A tryptophan on a helix near the C-terminus marked one end of the site on this target, a helix-turn-helix transcriptional regulator from Corynebacterium. The starting design was a 64-residue helical minibinder.

Target sequence: MNEPAVVVRGRENDPLALLKSNEASRKLLKAVADKWVILILLTLDQEPKRYSEILNSVEGISQKVLSQRLTMLTDSGMMTRTSYPETPPRVVYTLTDLGRSAVPAAETMALWVHDNVATVMAARS

Starting binder sequence: SILAKMSDEELEEYIQYRWAALLLESLYNYHKKNGNIYSPETMESIKGLIELAKEEVKELEEAQ

This is the structural model for those sequences.
Amino acid sequence: MNEPAVVVRGRENDPLALLKSNEASRKLLKAVADKWVILILLTLDQEPKRYSEILNSVEGISQKVLSQRLTMLTDSGMMTRTSYPETPPRVVYTLTDLGRSAVPAAETMALWVHDNVATVMAARS
Amino acid sequence: SILAKMSDEELEEYIQYRWAALLLESLYNYHKKNGNIYSPETMESIKGLIELAKEEVKELEEAQ
């Protein structure tokens, strides 16, 4: 003896069980498991961009979804939203150092999809 | 390939979990290198989410 009964020890000390019981952790997982975030990060890695430039660069994204993702990325500290006092105001989105640190992961994932998904798509005519 | 055997739904989940693991590892490593972006509790949660995402990827691969 023993670890306490295997079921109890597994449930109480199991990282998966702890994460599933933590609303903040589940919210974080949902926020980061998002294909649009990959594309937004790669687009902004080139240079800071206005909303319309991001919308045009990320093919297929709706304005509603883009706005939601930009708000989430800004709130998480991965980018900043800067409003310049012009007429009309010029709003620019810029990656922070934290956001830029995730670009290699986004690049890795994008390359993996390109290298592997083409084969799968060819098989599904 | 194993990806060709996956349903559209399974492939979408597979891509999402692979992405989540890579992104969370990047955030975790950034904190380790630069310090104090996240609380210890948040760092533990991120570590557990990485493990969850990797386990989901493995389960999808093994189900084929």

The binder's first helix ran from the target's Trp112 past Met109 to Leu98, with binder Trp19 lodged midway, while its second helix met the target's Leu29. All complexes were computed and all binding effects estimated from those models, with nothing measured. Each design was made by mutating the template, the best binder so far, and was compared with it.

## Design 1: R18W/E55Y

R18W/E55Y was predicted to be harmful, and the starting binder remained the template. Trp18 lay against the target's Met109 and Trp112, as the arginine had, so the larger ring found no new partner. Tyr55 reached the target's Lys20, and contacts appeared elsewhere, while binder Leu49 lost the target's Leu19. These changes did not readily explain the setback.

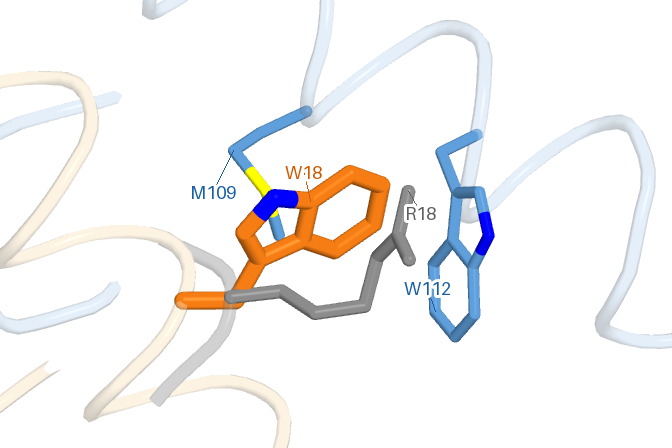
R18W beside the target's Met109 and Trp112, with the old side chain gray, the new one orange and target residues blue. Dashes in these pictures mark polar contacts in a single prediction; the text counts only contacts that most of the models share.

## Design 2: L52F

The single mutation L52F was predicted to be helpful and was carried forward. On the second helix, both leucine and phenylalanine rested against the target's Leu29. The partner was unchanged, but the broader ring may have covered this nonpolar surface more fully.

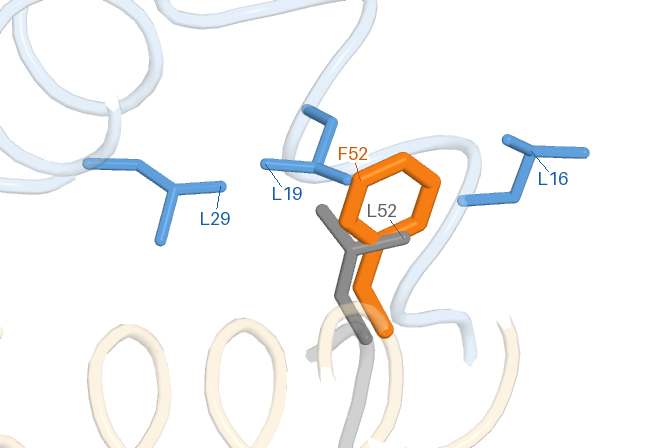
L52F with the target's Leu16, Leu19 and Leu29.

## Design 3: A20K/L23M/L49A/E51V

A20K/L23M/L49A/E51V was predicted to be severely damaging, yielded no reliable complex and was dropped. In the template, Ala20 and Leu23 grazed the target, Leu49 met its Leu19, Ser25 and Leu29, and Glu51 had no lasting partner. Shortening Leu49 or bringing a lysine near the target's Leu29 could each have been costly.

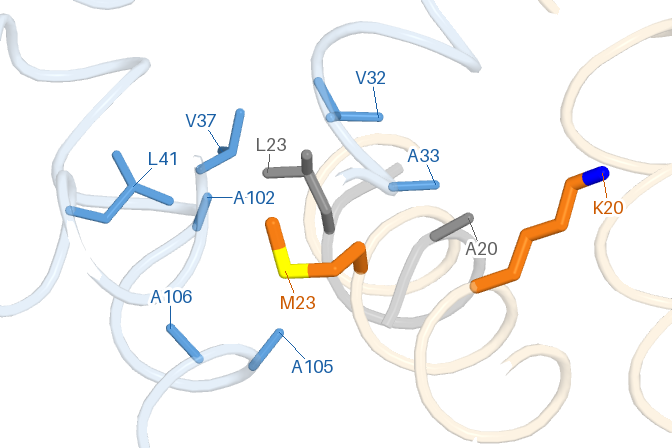
L23M and A20K with target residues including Val32, Ala33 and Ala102.

## Design 4: L3Q/A20T/L49F/F52R

The combination L3Q/A20T/L49F/F52R was predicted to be very harmful and was discarded, with no dependable binding mode. Leu3 had covered the target's Trp112, Asn116 and Val120, while positions 20, 49 and 52 bordered its Leu29. Polar replacements probably suited these largely nonpolar patches poorly, though no mutation could be singled out.

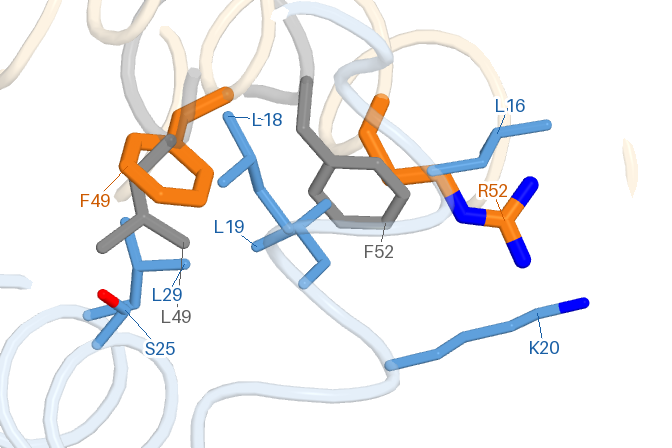
L49F and F52R with target residues including Leu19, Ser25 and Leu29.

## Design 5: I15F/R18M

I15F/R18M was predicted to be advantageous and became the template. Ile15 had touched the target's Met109 and Trp112, and Phe15 extended that reach to Lys35, Ile38 and Val113. Met18 retained the arginine's partners, Met109 and Trp112, without its charge. Binder Leu11 and Ile37 also gained the target's Val120 and Leu98, respectively. Fuller nonpolar coverage was a plausible cause, with the share of each mutation unknown.

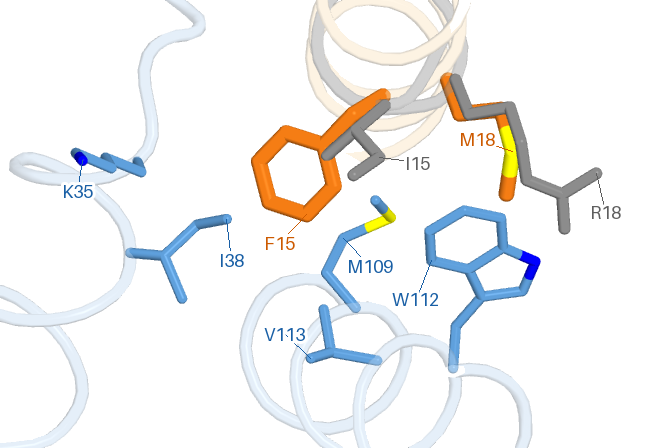
I15F and R18M with the target's Lys35, Ile38, Met109, Trp112 and Val113.

## Design 6: M18A

On its own, M18A was predicted to be strongly damaging, so methionine stayed. Alanine still touched the target's Met109 but fell short of Trp112, and binder Ile37 lost the target's Leu98. A new contact between binder Thr42 and the target's Val8 did not compensate. Position 18 apparently needed enough length to reach the indole ring.

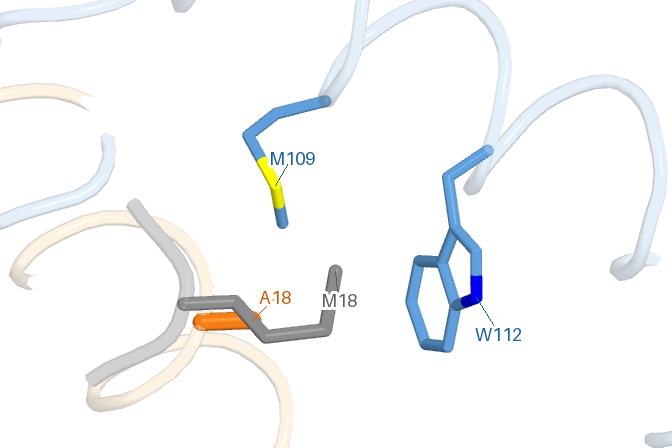
M18A with the target's Met109 and Trp112.

## Design 7: D8E/Y38M

D8E/Y38M was predicted to be very harmful and was not kept. Asp8 had formed a salt bridge with the target's Arg124, which Glu8 only brushed. In the loop between the binder's helices, Tyr38 had lightly touched the target's Ser76 and Leu98, whereas Met38 had no stable partner. Binder Leu11 and Ile37 lost their contacts too, although Tyr17 and His31 gained some. Either mutation could have been responsible.

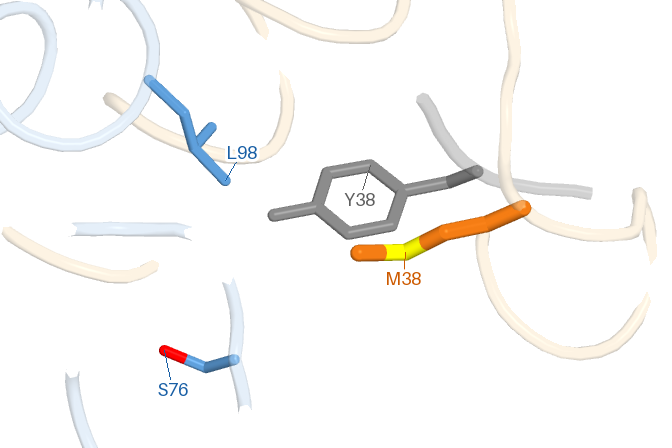
Y38M with the target's Ser76 and Leu98.

## Design 8: S26A/N36G/I37P/S45A

S26A/N36G/I37P/S45A was predicted to be helpful, and all four mutations entered the template. Ala26 faced the target's Ala102, as the serine had, and Pro37 preserved the isoleucine's contact with the target's Leu98. Positions 36 and 45 had no regular partner before or after. Binder Tyr38 now hydrogen-bonded to the target's Ser76 backbone and leaned on Leu98, while binder Leu23 gained the target's Ala33. Glycine and proline may have shaped the loop to seat Tyr38, and the alanines may have steadied the helices.

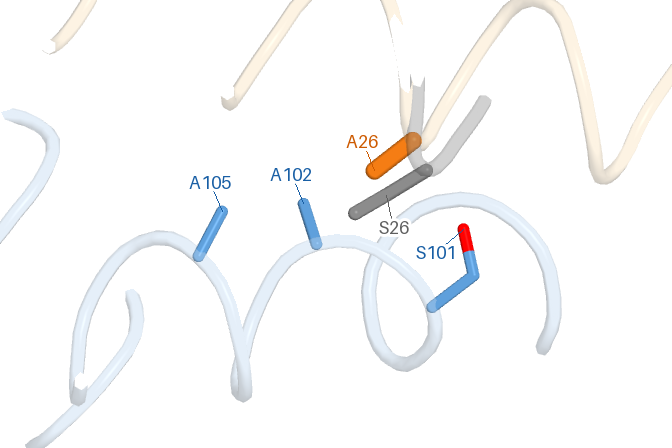
S26A with the target's Ser101, Ala102 and Ala105.

## Design 9: L22R

L22R was predicted to be severely damaging and was rejected. Leu22, in the middle of the first helix, had nestled against the target's Thr108 and Met109. With arginine, no credible complex emerged, possibly because a long, charged side chain could not be accommodated on this uncharged patch.

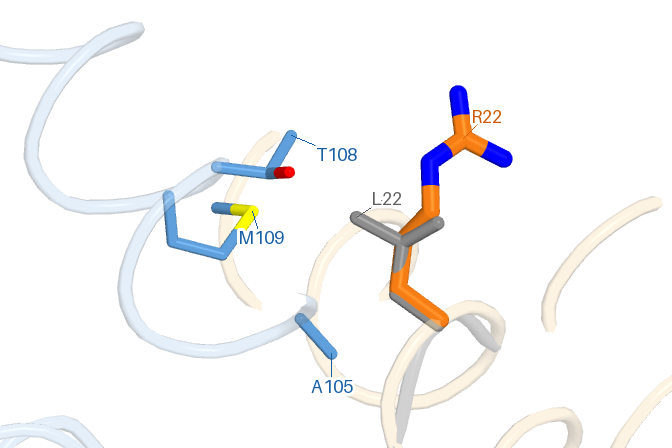
L22R laid onto the earlier design's pose, with the target's Ala105, Thr108 and Met109.

## Design 10: A20Y/L22W

Together, A20Y/L22W were predicted to be very harmful, and neither was retained. Ala20 had sat against the target's Leu29, and Leu22 against Thr108 and Met109, on opposite flanks of the first helix. The variant could not be placed reliably, perhaps because one or both rings crowded the interface.

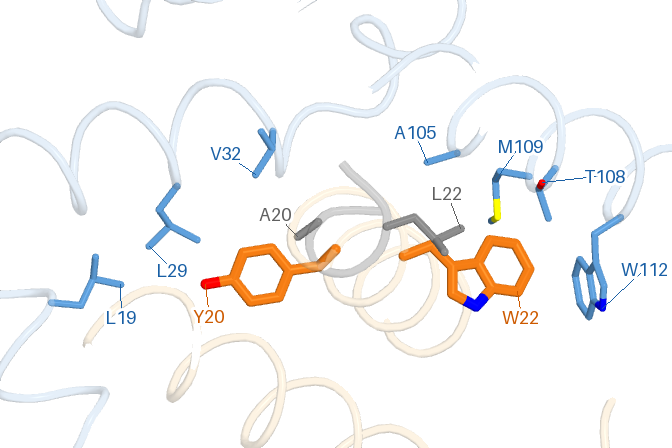
L22W and A20Y with target residues including Leu29, Thr108 and Met109.

## Design 11: L22G

L22G was predicted to be strongly damaging, leaving the template unchanged. Glycine gave up the contacts with the target's Thr108 and Met109, and the binder shifted. Its Met6 lost a backbone hydrogen bond to the target's Arg124, and its Leu11 left the target's Val120. Leucine thus seemed to hold the helix in position, although glycine may also have weakened the helix itself.

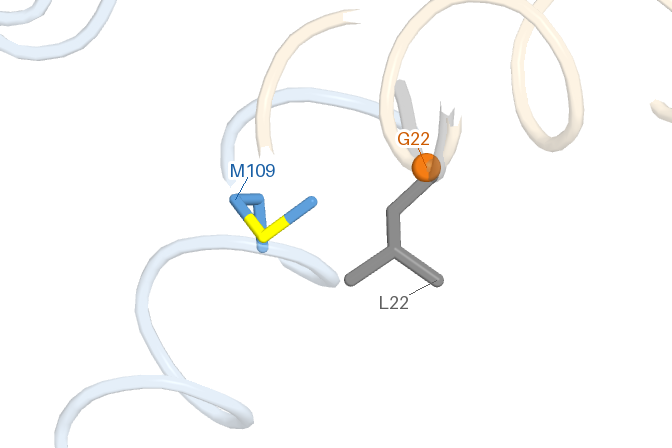
L22G with the target's Met109, the old binder laid onto the new pose.

## Design 12: Y38M

Y38M alone was predicted to be harmful, and tyrosine was kept. Methionine lost both the hydrogen bond to the target's Ser76 backbone and the contact with Leu98. Binder Ala26 and Pro37 also parted from the target. By combining a ring with a hydroxyl, tyrosine probably fastened this end of the interface.

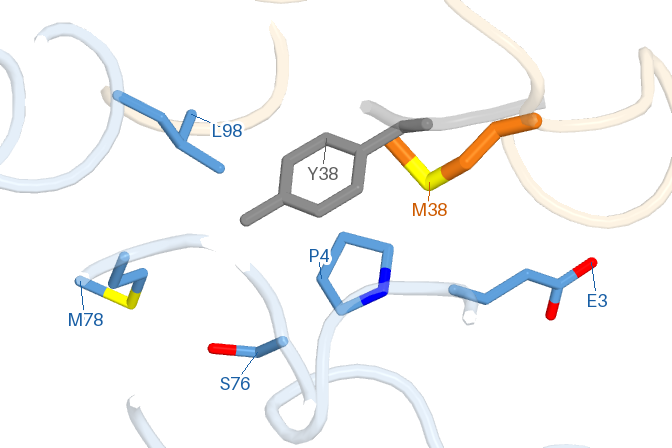
Y38M with target residues including Ser76, Met78 and Leu98.

## Design 13: D8L

D8L was predicted to be tolerated but brought no gain, so it was not adopted. Leucine merely skimmed the target's Arg124, abolishing the salt bridge. That peripheral ion pair appeared dispensable, which pointed toward Y38M as the larger problem in design 7, albeit on a different template.

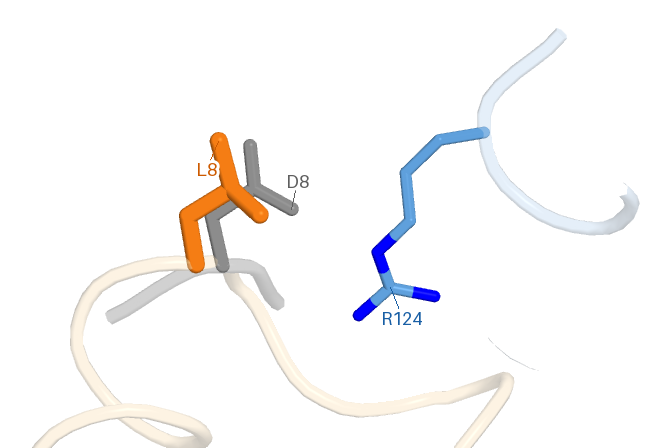
D8L with the target's Arg124.

## Design 14: M18Q/L27F

M18Q/L27F was predicted to be very harmful and was set aside, having no trustworthy binding mode. Met18 had lain against the target's Met109 and Trp112, and Leu27 against its Met78 and Leu98. A polar amide at the first patch or excess bulk at the second could have accounted for this.

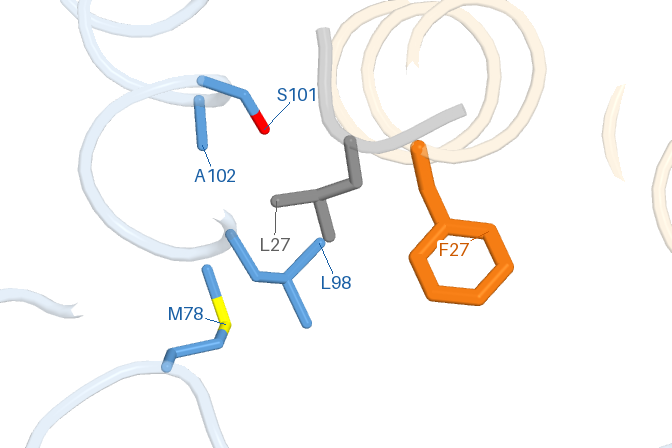
L27F with the target's Met78, Leu98, Ser101 and Ala102.

## Design 15: L22I/L27M/F52L/E56M

The set L22I/L27M/F52L/E56M was predicted to be severely damaging and was abandoned. Although every replacement was nonpolar, no convincing complex formed. The mutations reshaped the side chains facing the target's Met109 and Leu98 and removed the ring that had met its Arg26 and Leu29, while Glu56 had no firm contact to lose. Shape apparently mattered as well as hydrophobicity.

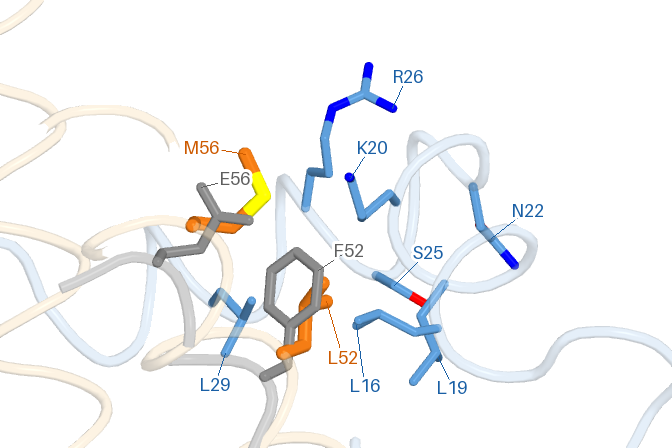
F52L and E56M with target residues including Ser25, Arg26 and Leu29.

## Design 16: W19L/L22I

W19L/L22I was predicted to be very harmful and was not retained, as its position on the target was uncertain. Trp19 had filled a pocket lined by the target's Ala33, Asp34, Val37, Ile38, Leu41, Ala105, Ala106 and Met109, and hydrogen-bonded to the Asp34 backbone. Leucine was smaller and lacked a side-chain donor. That loss was a likely cause, but isoleucine may also have fitted poorly beside the target's Thr108 and Met109.

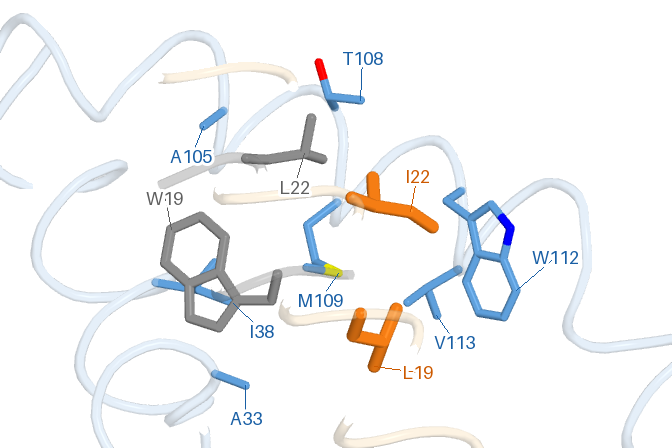
W19L and L22I with target residues including Ala33, Ile38, Thr108 and Met109.

## What the target favored

Design 8 was the best overall, carrying I15F/R18M/S26A/N36G/I37P/S45A/L52F. It was predicted to bind far better than the starting binder, through a confidently modelled interface.

Final binder sequence: SILAKMSDEELEEYFQYMWAALLLEALYNYHKKNGGPYSPETMEAIKGLIEFAKEEVKELEEAQ

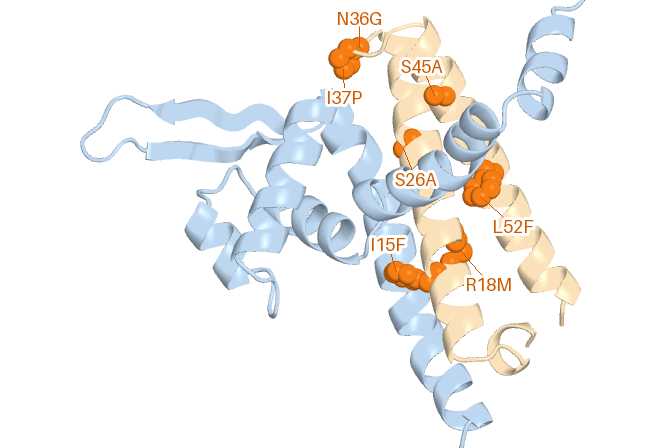
The final complex, with the target pale blue, the binder pale orange and side chains that differ from the start as orange spheres.

The predictions favored a closely fitted nonpolar face on the binder's first helix. Trp19 occupied the central pocket, Phe15 and Met18 covered the target's Met109 and Trp112, and Leu22 met Thr108 and Met109. Small Ala26 faced the target's Ala102, and Leu27 lay against Met78 and Leu98, though neither was tested alone. Two further supports were preferred: Tyr38, with its hydroxyl bonded to the target's Ser76 backbone, and aromatic Phe52 over the target's Leu29.

The models argued against shortening position 18, placing arginine or glycine at 22, and replacing Tyr38 with methionine. Larger residues at 20 and substitutes for Trp19 were also suspect, though tried only in combinations. The salt bridge to the target's Arg124 appeared optional.